Substitutions in an antibody Fv against a PqqD family protein

The surface covered by this antibody Fv is made of helices, their adjoining loops and a little strand. It belongs to an HPr-rel-A system PqqD family protein from Pseudomonadota, and the sequence used here may be one domain of that protein. All structures and outcomes below are computed from models of the interface, not measured.

Target sequence: MHRYRAAPAATLRIEPLDSLTLIYHRTSGITHVVDSPVPELIAALDNQTLTLDEALAALAAAHDLIDPDRAALAARLGELTQAGLVEQV

Starting design: VH: QVQLVQSGAEVKKPGASVKVSCKASGYTFTRYFLNWVRQAPRQGLEWMGMIALLGDFTRYAQKFKDRVTMTRDTSTSTVYMELSSLRSEDTAVYYCARLNLPRPGYNFDYWGQGTLVTVSS VL: DIVMTQTPLSLSVTPGQPASISCRSSESLVNILGNTLLYWYLHKPGQPPQLLIYLASNRASGVPDRFSGSGSGTDFTLKISRVEAEDVGVYYCMQNYGFRATFGGGTKVEIK

Predicted starting complex, target first:
């Protein structure tokens, strides 16, 4: 069972821009442009570790999860982990 | 309309357990967390824990972690808080409260009416 | 758990006078997105607590503009510019970082 957490806050610079969010990853030097629910997911993983199912629960009120399933969130966590914005523990 | 309706007052002896219910209506039950907060006589508000209504996700205050269990029944839109090994200092009014998760929320927006639990010998 | 320290324990206020309540957290309440997870509630006898301020400085719906919240990091203040009779009760700060809420000890506000 995999657990996830946001990258250390010191490694990220997060700036909201209207409906989008910029995330500069200091370690890679890459700026990411993201939309909901990525900022909400990173906030849920801030300074704590969650399983996939715990992350689903944390996002429930922010988004309708009826159509998106565990597989969709797992794919998004994989993308964020590969980018270094999330750490698999 | 959003409503949280709790079970009625209880009188218990030391060493017993109590199970308080909180029935939700007027919203999509599984999209929110429910929290339990108590207030003993002449004391402040004290958070006991939370339960997510989708998935298996709970958090308990350290003080209560060995004595409290929170469960849910999605078919009746009801959350339960069970406190075991009761002591006289557990005499309190127990509230359920809904965690608002819409961005950028995280406040408790709706509360139950409270349930008085009296623990006496 | 994050400890919330609230002062004073009580205030006795002449109607129309200002009131100020302080709250300090043992750790920063600013999350990774820059939101400050600090809330103020008013608890009147016989009623559930009522939200006044969310995210340190935003008034909840229906809350009069005589209430204001300020502060960041670990030090927070609730101000009532002109205390009215309906403002009597116990005020609590609360934090909810990481889904582990804790409350301050409360400040009882009463009218002279």
């Amino acid at each position: 069972m995999h657990r996830y957490r946001a990258a250390p806050a010191a490694t990220l610079r997060i700036e909201p821009l209207d409906s989008l969010t910029l995330i500069y990853h200091r370690t890679s030097g890459i700026t990411h442009v993201v939309d909901s629910p990525v900022p909400e997911l990173i906030a849920a993983l801030d300074n704590q570790t969650l399983t996939l199912d715990e992350a689903l629960a944390a996002l429930a009120a922010a988004h309708d999860l009826i159509d998106p399933d565990r597989a969709a969130l797992a794919a998004r966590l994989g993308e964020l982990t590969q980018a270094g914005l999330v750490e698999q523990v | 309309q959003v409503q949280l309706v709790q079970s009625g007052a209880e009188v218990k002896k030391p060493g017993a357990s109590v199970k308080v219910s909180c029935k939700a209506s007027g919203y999509t039950f599984t999209r929110y967390f429910l929290n339990w907060v108590r207030q003993a006589p002449r004391q402040g508000l004290e958070w006991m824990g939370m339960i997510a209504l989708l998935g298996d996700f709970t958090r308990y205050a350290q003080k209560f972690k060995d004595r409290v269990t929170m469960t849910r029944d999605t078919s009746t839109s009801t959350v339960y808080m069970e406190l075991s090994s009761l002591r006289s200092e557990d005499t309190a009014v127990y509230y359920c409260a809904r965690l608002n998760l819409p961005r950028p929320g995280y406040n408790f927006d709706y509360w139950g009416q409270g349930t008085l639990v009296t623990v006496s010998s | 758990d994050i400890v919330m320290t609230q002062t004073p324990l009580s205030l006795s206020v002449t109607p129309g006078q200002p009131a100020s309540i302080s709250c300090r957290s043992s750790e920063s309440l600013v999350n990774i997105l820059g939101n400050t997870l600090l809330y103020w509630y008013l608890h009147k006898p016989g009623q559930p607590p009522q939200l006044l301020i969310y995210l340190a400085s935003n008034r909840a719906s229906g809350v009069p503009d005589r209430f204001s919240g300020s502060g960041s990091g670990t030090d927070f203040t609730l101000k009532i510019s002109r205390v009215e009779a309906e403002d009597v009760g116990v005020y609590y700060c609360m934090q909810n970082y990481g889904f582990r809420a804790t409350f301050g000890g409360g400040t009882k506000v009463e009218i002279k």

HC and LC mark the binder's heavy and light chains, each numbered sequentially rather than by an antibody scheme. Every step is compared with the reference, the best design so far. The first reference is the starting design, which cannot be placed reliably on the target.

Step 1. HC Phe33Trp enlarges an aromatic side chain in CDR-H1 whose contacts in the starting design are unknown. The predicted affinity of the variant, set against the reference, comes out behind. Its placement is also uncertain, so no contact explains the loss, and phenylalanine stays.

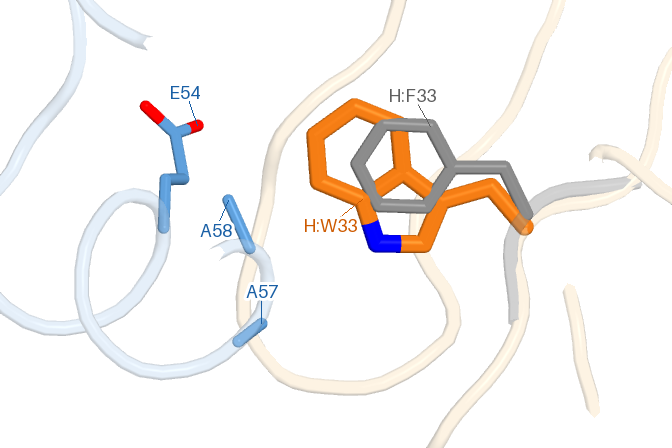
HC Phe33Trp with target Glu54, Ala57 and Ala58, the old binder laid onto the new pose, showing the old side chain in gray, the new one in orange and target residues in blue. Dashes in these pictures mark polar contacts in a single prediction; the description keeps to bonds found in a majority of the models.

Step 2. HC Arg31Met removes a charge from CDR-H1, while LC Ile32Lys and LC Leu33Tyr add a charge and a ring to CDR-L1. None of the old residues has contacts that can be trusted. The predicted affinity declines from the reference. The variant has no dependable pose either, and the three substitutions, whose effects cannot be separated, are dropped.

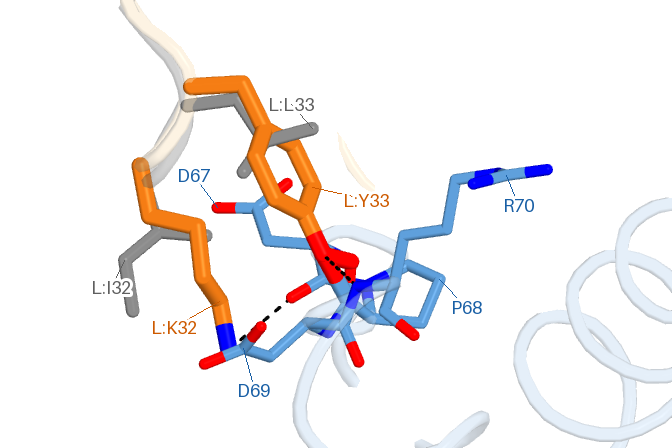
LC Ile32Lys and LC Leu33Tyr with target Asp67, Pro68, Asp69 and Arg70, the old binder laid onto the new pose.

Step 3. LC Leu33Phe alone makes the same CDR-L1 leucine aromatic, with its partners still undefined. The substitution is predicted to destabilize the complex. The binding geometry remains unresolved and offers no explanation, and leucine is kept.

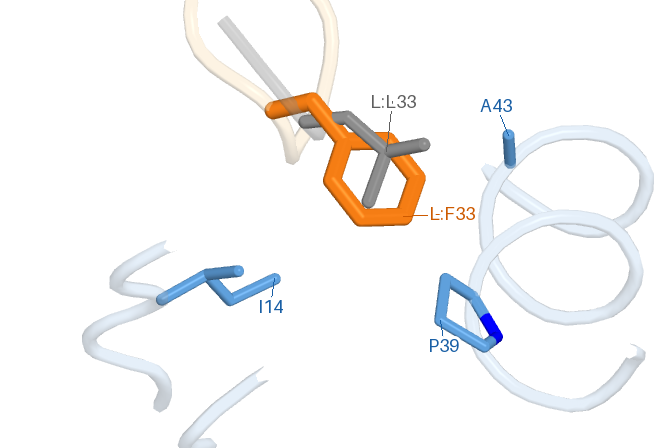
LC Leu33Phe with target Ile14, Pro39 and Ala43.

Step 4. HC Pro102Lys replaces a rigid CDR-H3 residue, which has no assignable contacts, with a flexible, positively charged one. The result is a far better binder in the prediction. The Fv now takes a definite pose, in which HC Lys102 forms a salt bridge with target Asp64, hydrogen bonds to the backbone of target Ala61 and rests against target Ala62 and Asp64. Charge pairing probably helps anchor the loop, and removing proline may also free its backbone to fit. This variant becomes the reference.

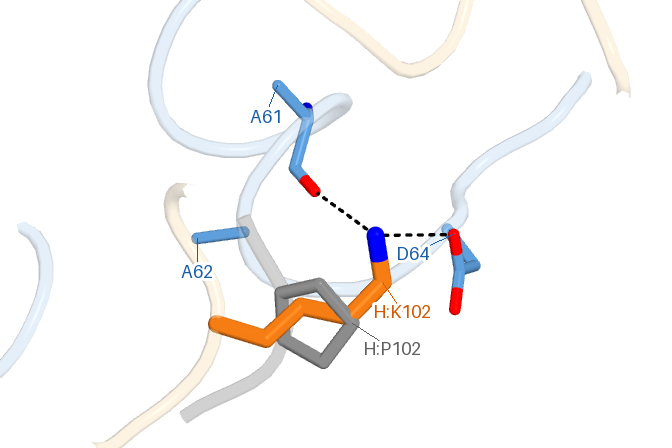
HC Pro102Lys with target Ala61, Ala62 and Asp64.

Step 5. HC Phe33Tyr, HC Lys102Arg and HC Gly105Asn come together. The phenylalanine lies over target Ala57, Ala58 and Ala61, the lysine pairs with target Asp64, and the glycine makes no lasting contact. The binder bearing all three is predicted to underperform the reference by a wide margin. It loses its defined pose. A hydroxyl may suit the alanine patch poorly, or CDR-H3 may need glycine's flexibility, but neither idea is tested alone. The reference stands.

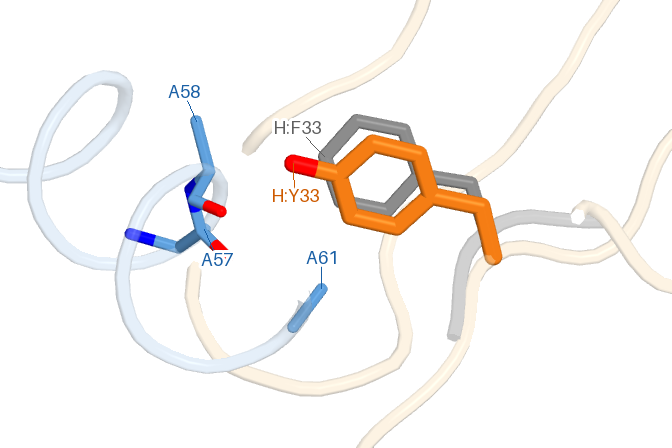
HC Phe33Tyr with target Ala57, Ala58 and Ala61.

Step 6. HC Lys102Arg is now combined with HC Pro104Asn and, in CDR-L3, LC Phe99Leu. The lysine bridges to target Asp64, the proline has no consistent partner, and the phenylalanine touches target Gln48 and Ala58. The predicted affinity, set against the reference, comes out ahead. HC Arg102 keeps the salt bridge but not the bond to target Ala61, HC Asn104 grazes target Ala43, and LC Leu99 retains only target Gln48.

Elsewhere, HC Arg31 loses a hydrogen bond to the backbone of target Asp64, and HC Arg103 loses a salt bridge with target Glu40. HC Arg59, however, no longer sits close to the like charge of target Arg3. Less repulsion may help, though the contacts do not clearly explain the gain. All three substitutions enter the reference.

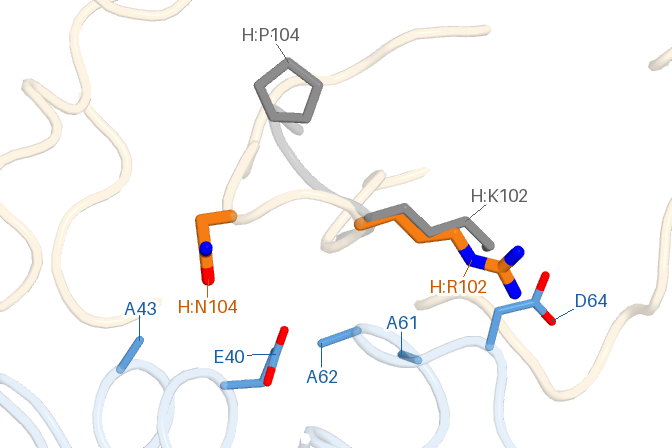
HC Lys102Arg and HC Pro104Asn with target Glu40, Ala43, Ala61, Ala62 and Asp64.

Step 7. HC Arg102Leu removes the charge facing target Asp64. Alongside it, LC Ile32Val shortens a residue touching target Ala9, Leu12, Ile42 and Asp46, and LC Leu33Trp enlarges one touching target Ile14 and Ala43. The computed affinity declines steeply from the reference. No reliable pose remains. The lost charge, reduced nonpolar packing and added bulk could each contribute, and none is carried forward.

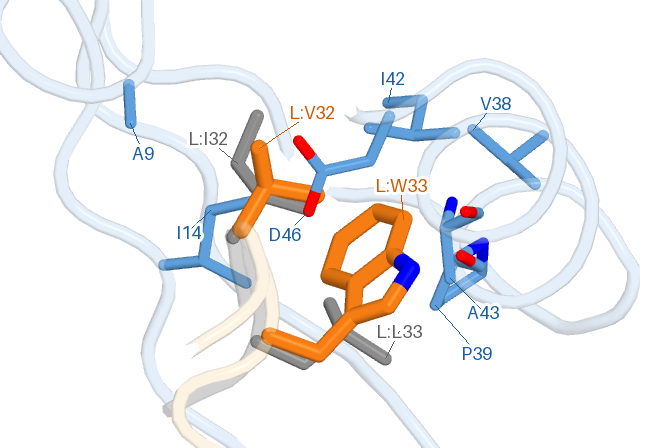
LC Ile32Val and LC Leu33Trp with target Ala9, Ile14, Ile42, Ala43 and Asp46, the variant laid onto the earlier design's pose.

Step 8. HC Leu101Tyr changes a CDR-H3 residue seated on target Ala61 and Ala62. It is predicted to destabilize the complex greatly. Tyrosine keeps both contacts and also reaches target Ala58, so contacts alone do not account for the loss. The long, rigid ring may fit these methyl groups less comfortably than leucine, which stays.

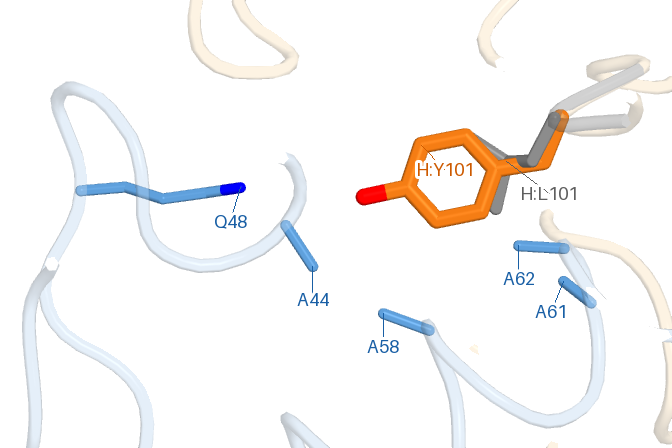
HC Leu101Tyr with target Ala44, Gln48, Ala58, Ala61 and Ala62.

Step 9. HC Phe57Asn puts a small amide in place of a CDR-H2 ring that lies against target Leu50 and Glu54. The modelled result is a much worse binder. The Fv can no longer be positioned with confidence. Asparagine probably cannot replace the ring's broad nonpolar contact, and phenylalanine is retained.

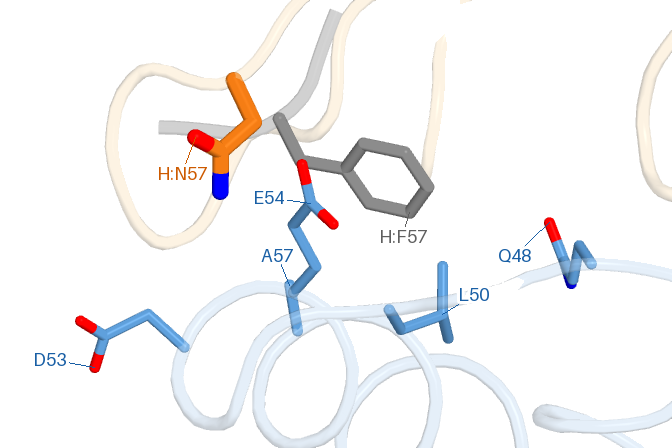
HC Phe57Asn with target Gln48, Leu50, Asp53, Glu54 and Ala57, the variant laid onto the earlier design's pose.

Step 10. HC Leu101Lys, HC Tyr106Arg and LC Tyr97Arg each add a positive charge. HC Leu101 covers target Ala61 and Ala62, HC Tyr106 brushes target Ala43 and Ala44, and LC Tyr97 hydrogen bonds to target Asp46 while touching it and Asn47. The binder bearing this set is expected to underperform the reference badly. Its pose becomes uncertain. Burying charges against alanines is plausibly costly, as is giving up the tyrosine's hydrogen bond, but no single cause is isolated. The reference is unchanged.

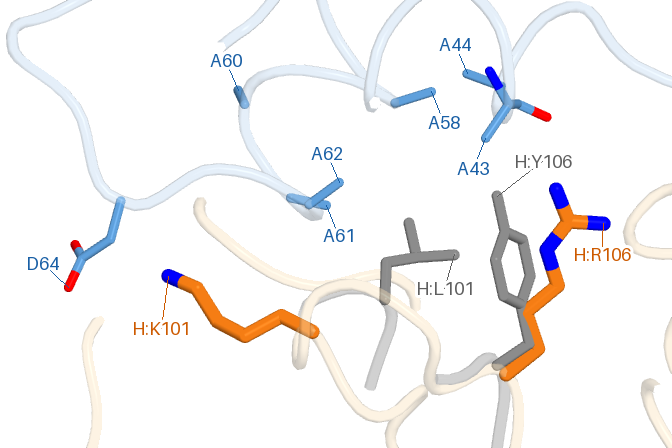
HC Leu101Lys and HC Tyr106Arg with target Ala43, Ala44, Ala58, Ala61 and Ala62, the variant laid onto the earlier design's pose.

Step 11. HC Arg102Asn exchanges the arginine paired with target Asp64 for a shorter, neutral residue. Set against the reference, its predicted affinity comes out behind. Asparagine hydrogen bonds to target Asp64, and its backbone bonds to that of target Ala61. These neutral bonds apparently do not make up for the salt bridge, so arginine stays.

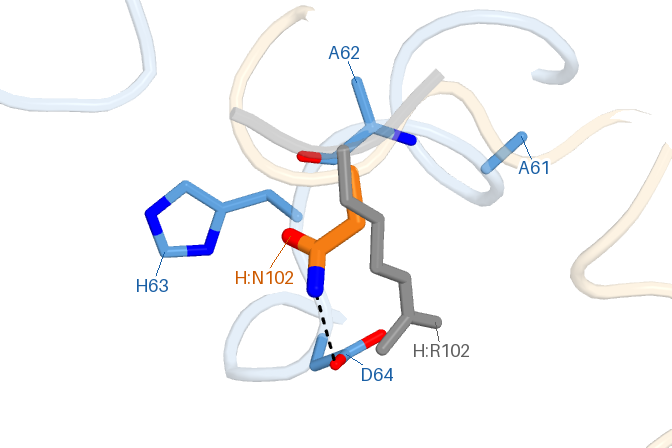
HC Arg102Asn with target Ala61, Ala62, His63 and Asp64.

Step 12. HC Leu101Ile swaps the leucine on target Ala61 and Ala62 for its isomer. The predicted affinity falls far below that of the reference. Isoleucine touches both alanines and target Ala58 too, so no lost contact explains the drop. Branching next to the backbone may strain the loop or spoil the fit. Leucine remains.

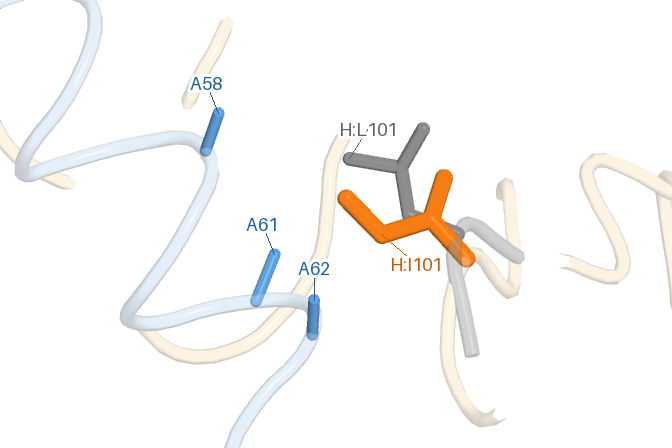
HC Leu101Ile with target Ala58, Ala61 and Ala62.

Step 13. LC Leu33Tyr, this time alone, replaces the leucine resting on target Ile14 and Ala43. It strongly destabilizes the modelled complex. The pose shifts and the tyrosine only skims target Ile14. HC Arg59 also loses its hydrogen bond to target Gln48, and LC Ile32 parts from target Leu12. The site probably lacks room for a ring, which agrees with the losses in steps 2, 3 and 7. The substitution is dropped.

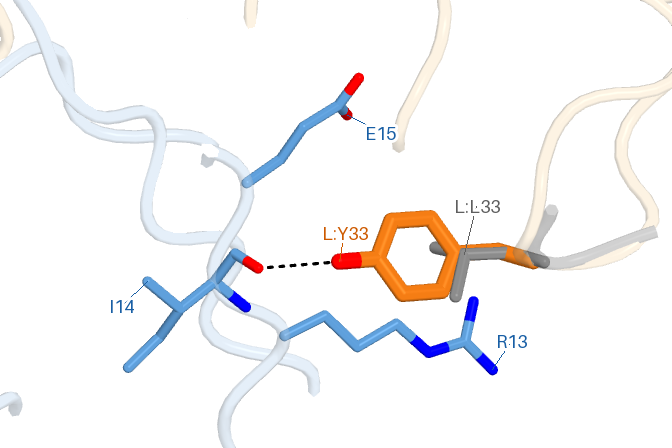
LC Leu33Tyr with target Arg13, Ile14 and Glu15, the old binder laid onto the new pose.

Step 14. HC Arg31Lys, HC Leu101Tyr and LC Leu99Phe are made together. In the reference, HC Arg31 forms a salt bridge with target Asp64, HC Leu101 meets target Ala61 and Ala62, and LC Leu99 meets target Gln48. The prediction is a worse binder. HC Lys31 lacks the bridge and makes only glancing contact with target Ala60, Ala61 and His63. HC Tyr101 adds target Ala58 and a hydrogen bond to the backbone of target Glu40, while LC Phe99 trades target Gln48 for Ala58. HC Arg59 again approaches target Arg3. Poorer charge pairing may contribute, although the loss is milder than with HC Leu101Tyr alone. The reference holds.

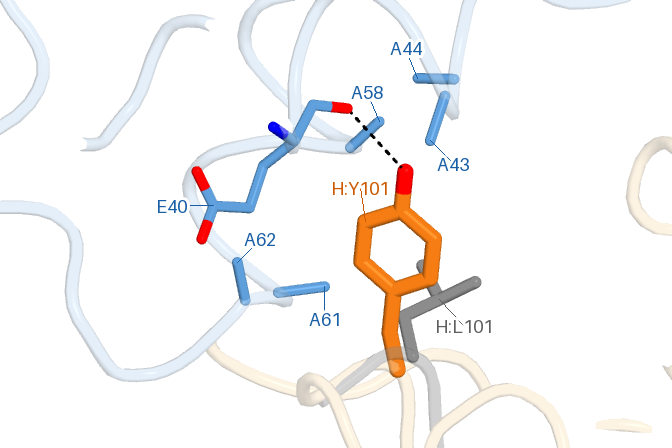
HC Leu101Tyr with target Glu40, Ala43, Ala44, Ala58, Ala61 and Ala62.

Step 15. HC Leu54Tyr enlarges a CDR-H2 residue that scarcely reaches target Ala57 and Ala60. The binder bearing it is predicted to outperform the reference. Tyrosine settles against target Ala60 and Pro68. Its greater reach probably closes a gap, and aromatic rings often stack well on proline. The substitution is kept.

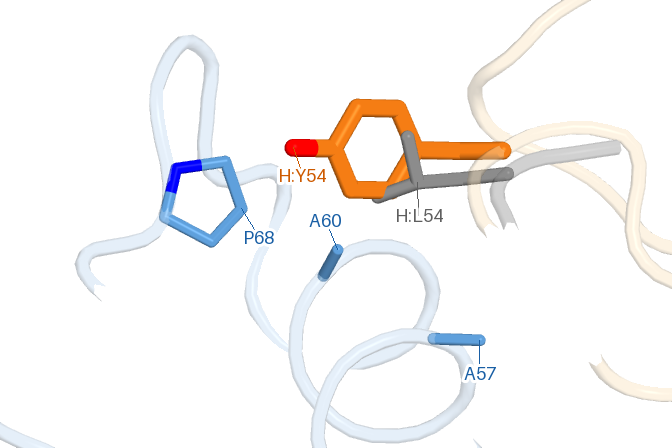
HC Leu54Tyr with target Ala57, Ala60 and Pro68.

The variant from step 15 ranks highest in the series, with a confidently modelled interface and far better predicted binding than the start. It differs from the start by HC Leu54Tyr, HC Pro102Arg, HC Pro104Asn and LC Phe99Leu.

Final design: VH: QVQLVQSGAEVKKPGASVKVSCKASGYTFTRYFLNWVRQAPRQGLEWMGMIALYGDFTRYAQKFKDRVTMTRDTSTSTVYMELSSLRSEDTAVYYCARLNLRRNGYNFDYWGQGTLVTVSS VL: DIVMTQTPLSLSVTPGQPASISCRSSESLVNILGNTLLYWYLHKPGQPPQLLIYLASNRASGVPDRFSGSGSGTDFTLKISRVEAEDVGVYYCMQNYGLRATFGGGTKVEIK

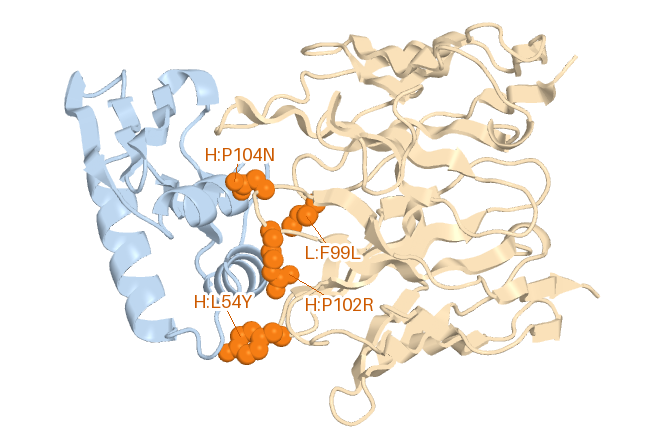
The whole final complex, with the target in pale blue, the binder in pale orange and the side chains that differ from the start as orange spheres.

For this target, the predictions favor well-fitted nonpolar side chains over the alanine-rich helices and positive charge beside target Asp64. HC Arg31 and HC Arg102 supply that charge, and lysine also serves at HC 102. HC Phe33 and HC Leu101 cover the helix around target Ala61, while aromatic rings are favored at HC 57, against target Leu50 and Glu54, and at HC 54, against target Ala60 and Pro68.

Aliphatic LC Ile32 and LC Leu33 suit the patch around target Ile14, Ile42 and Ala43. The polar loop nearby is met by LC Tyr97, which hydrogen bonds to target Asp46 and Asn47, and by HC Arg59 and LC Leu99 at target Gln48.

The predictions disfavor proline or other neutral residues at HC 102, rings at LC 33, a small polar residue at HC 57, and every replacement tried for HC Leu101, even its isomer. On weaker evidence, they also disfavor enlarging HC Phe33. Among the single substitutions, a new ring is favored where the old side chain falls short of the target, and disfavored where a leucine already fits.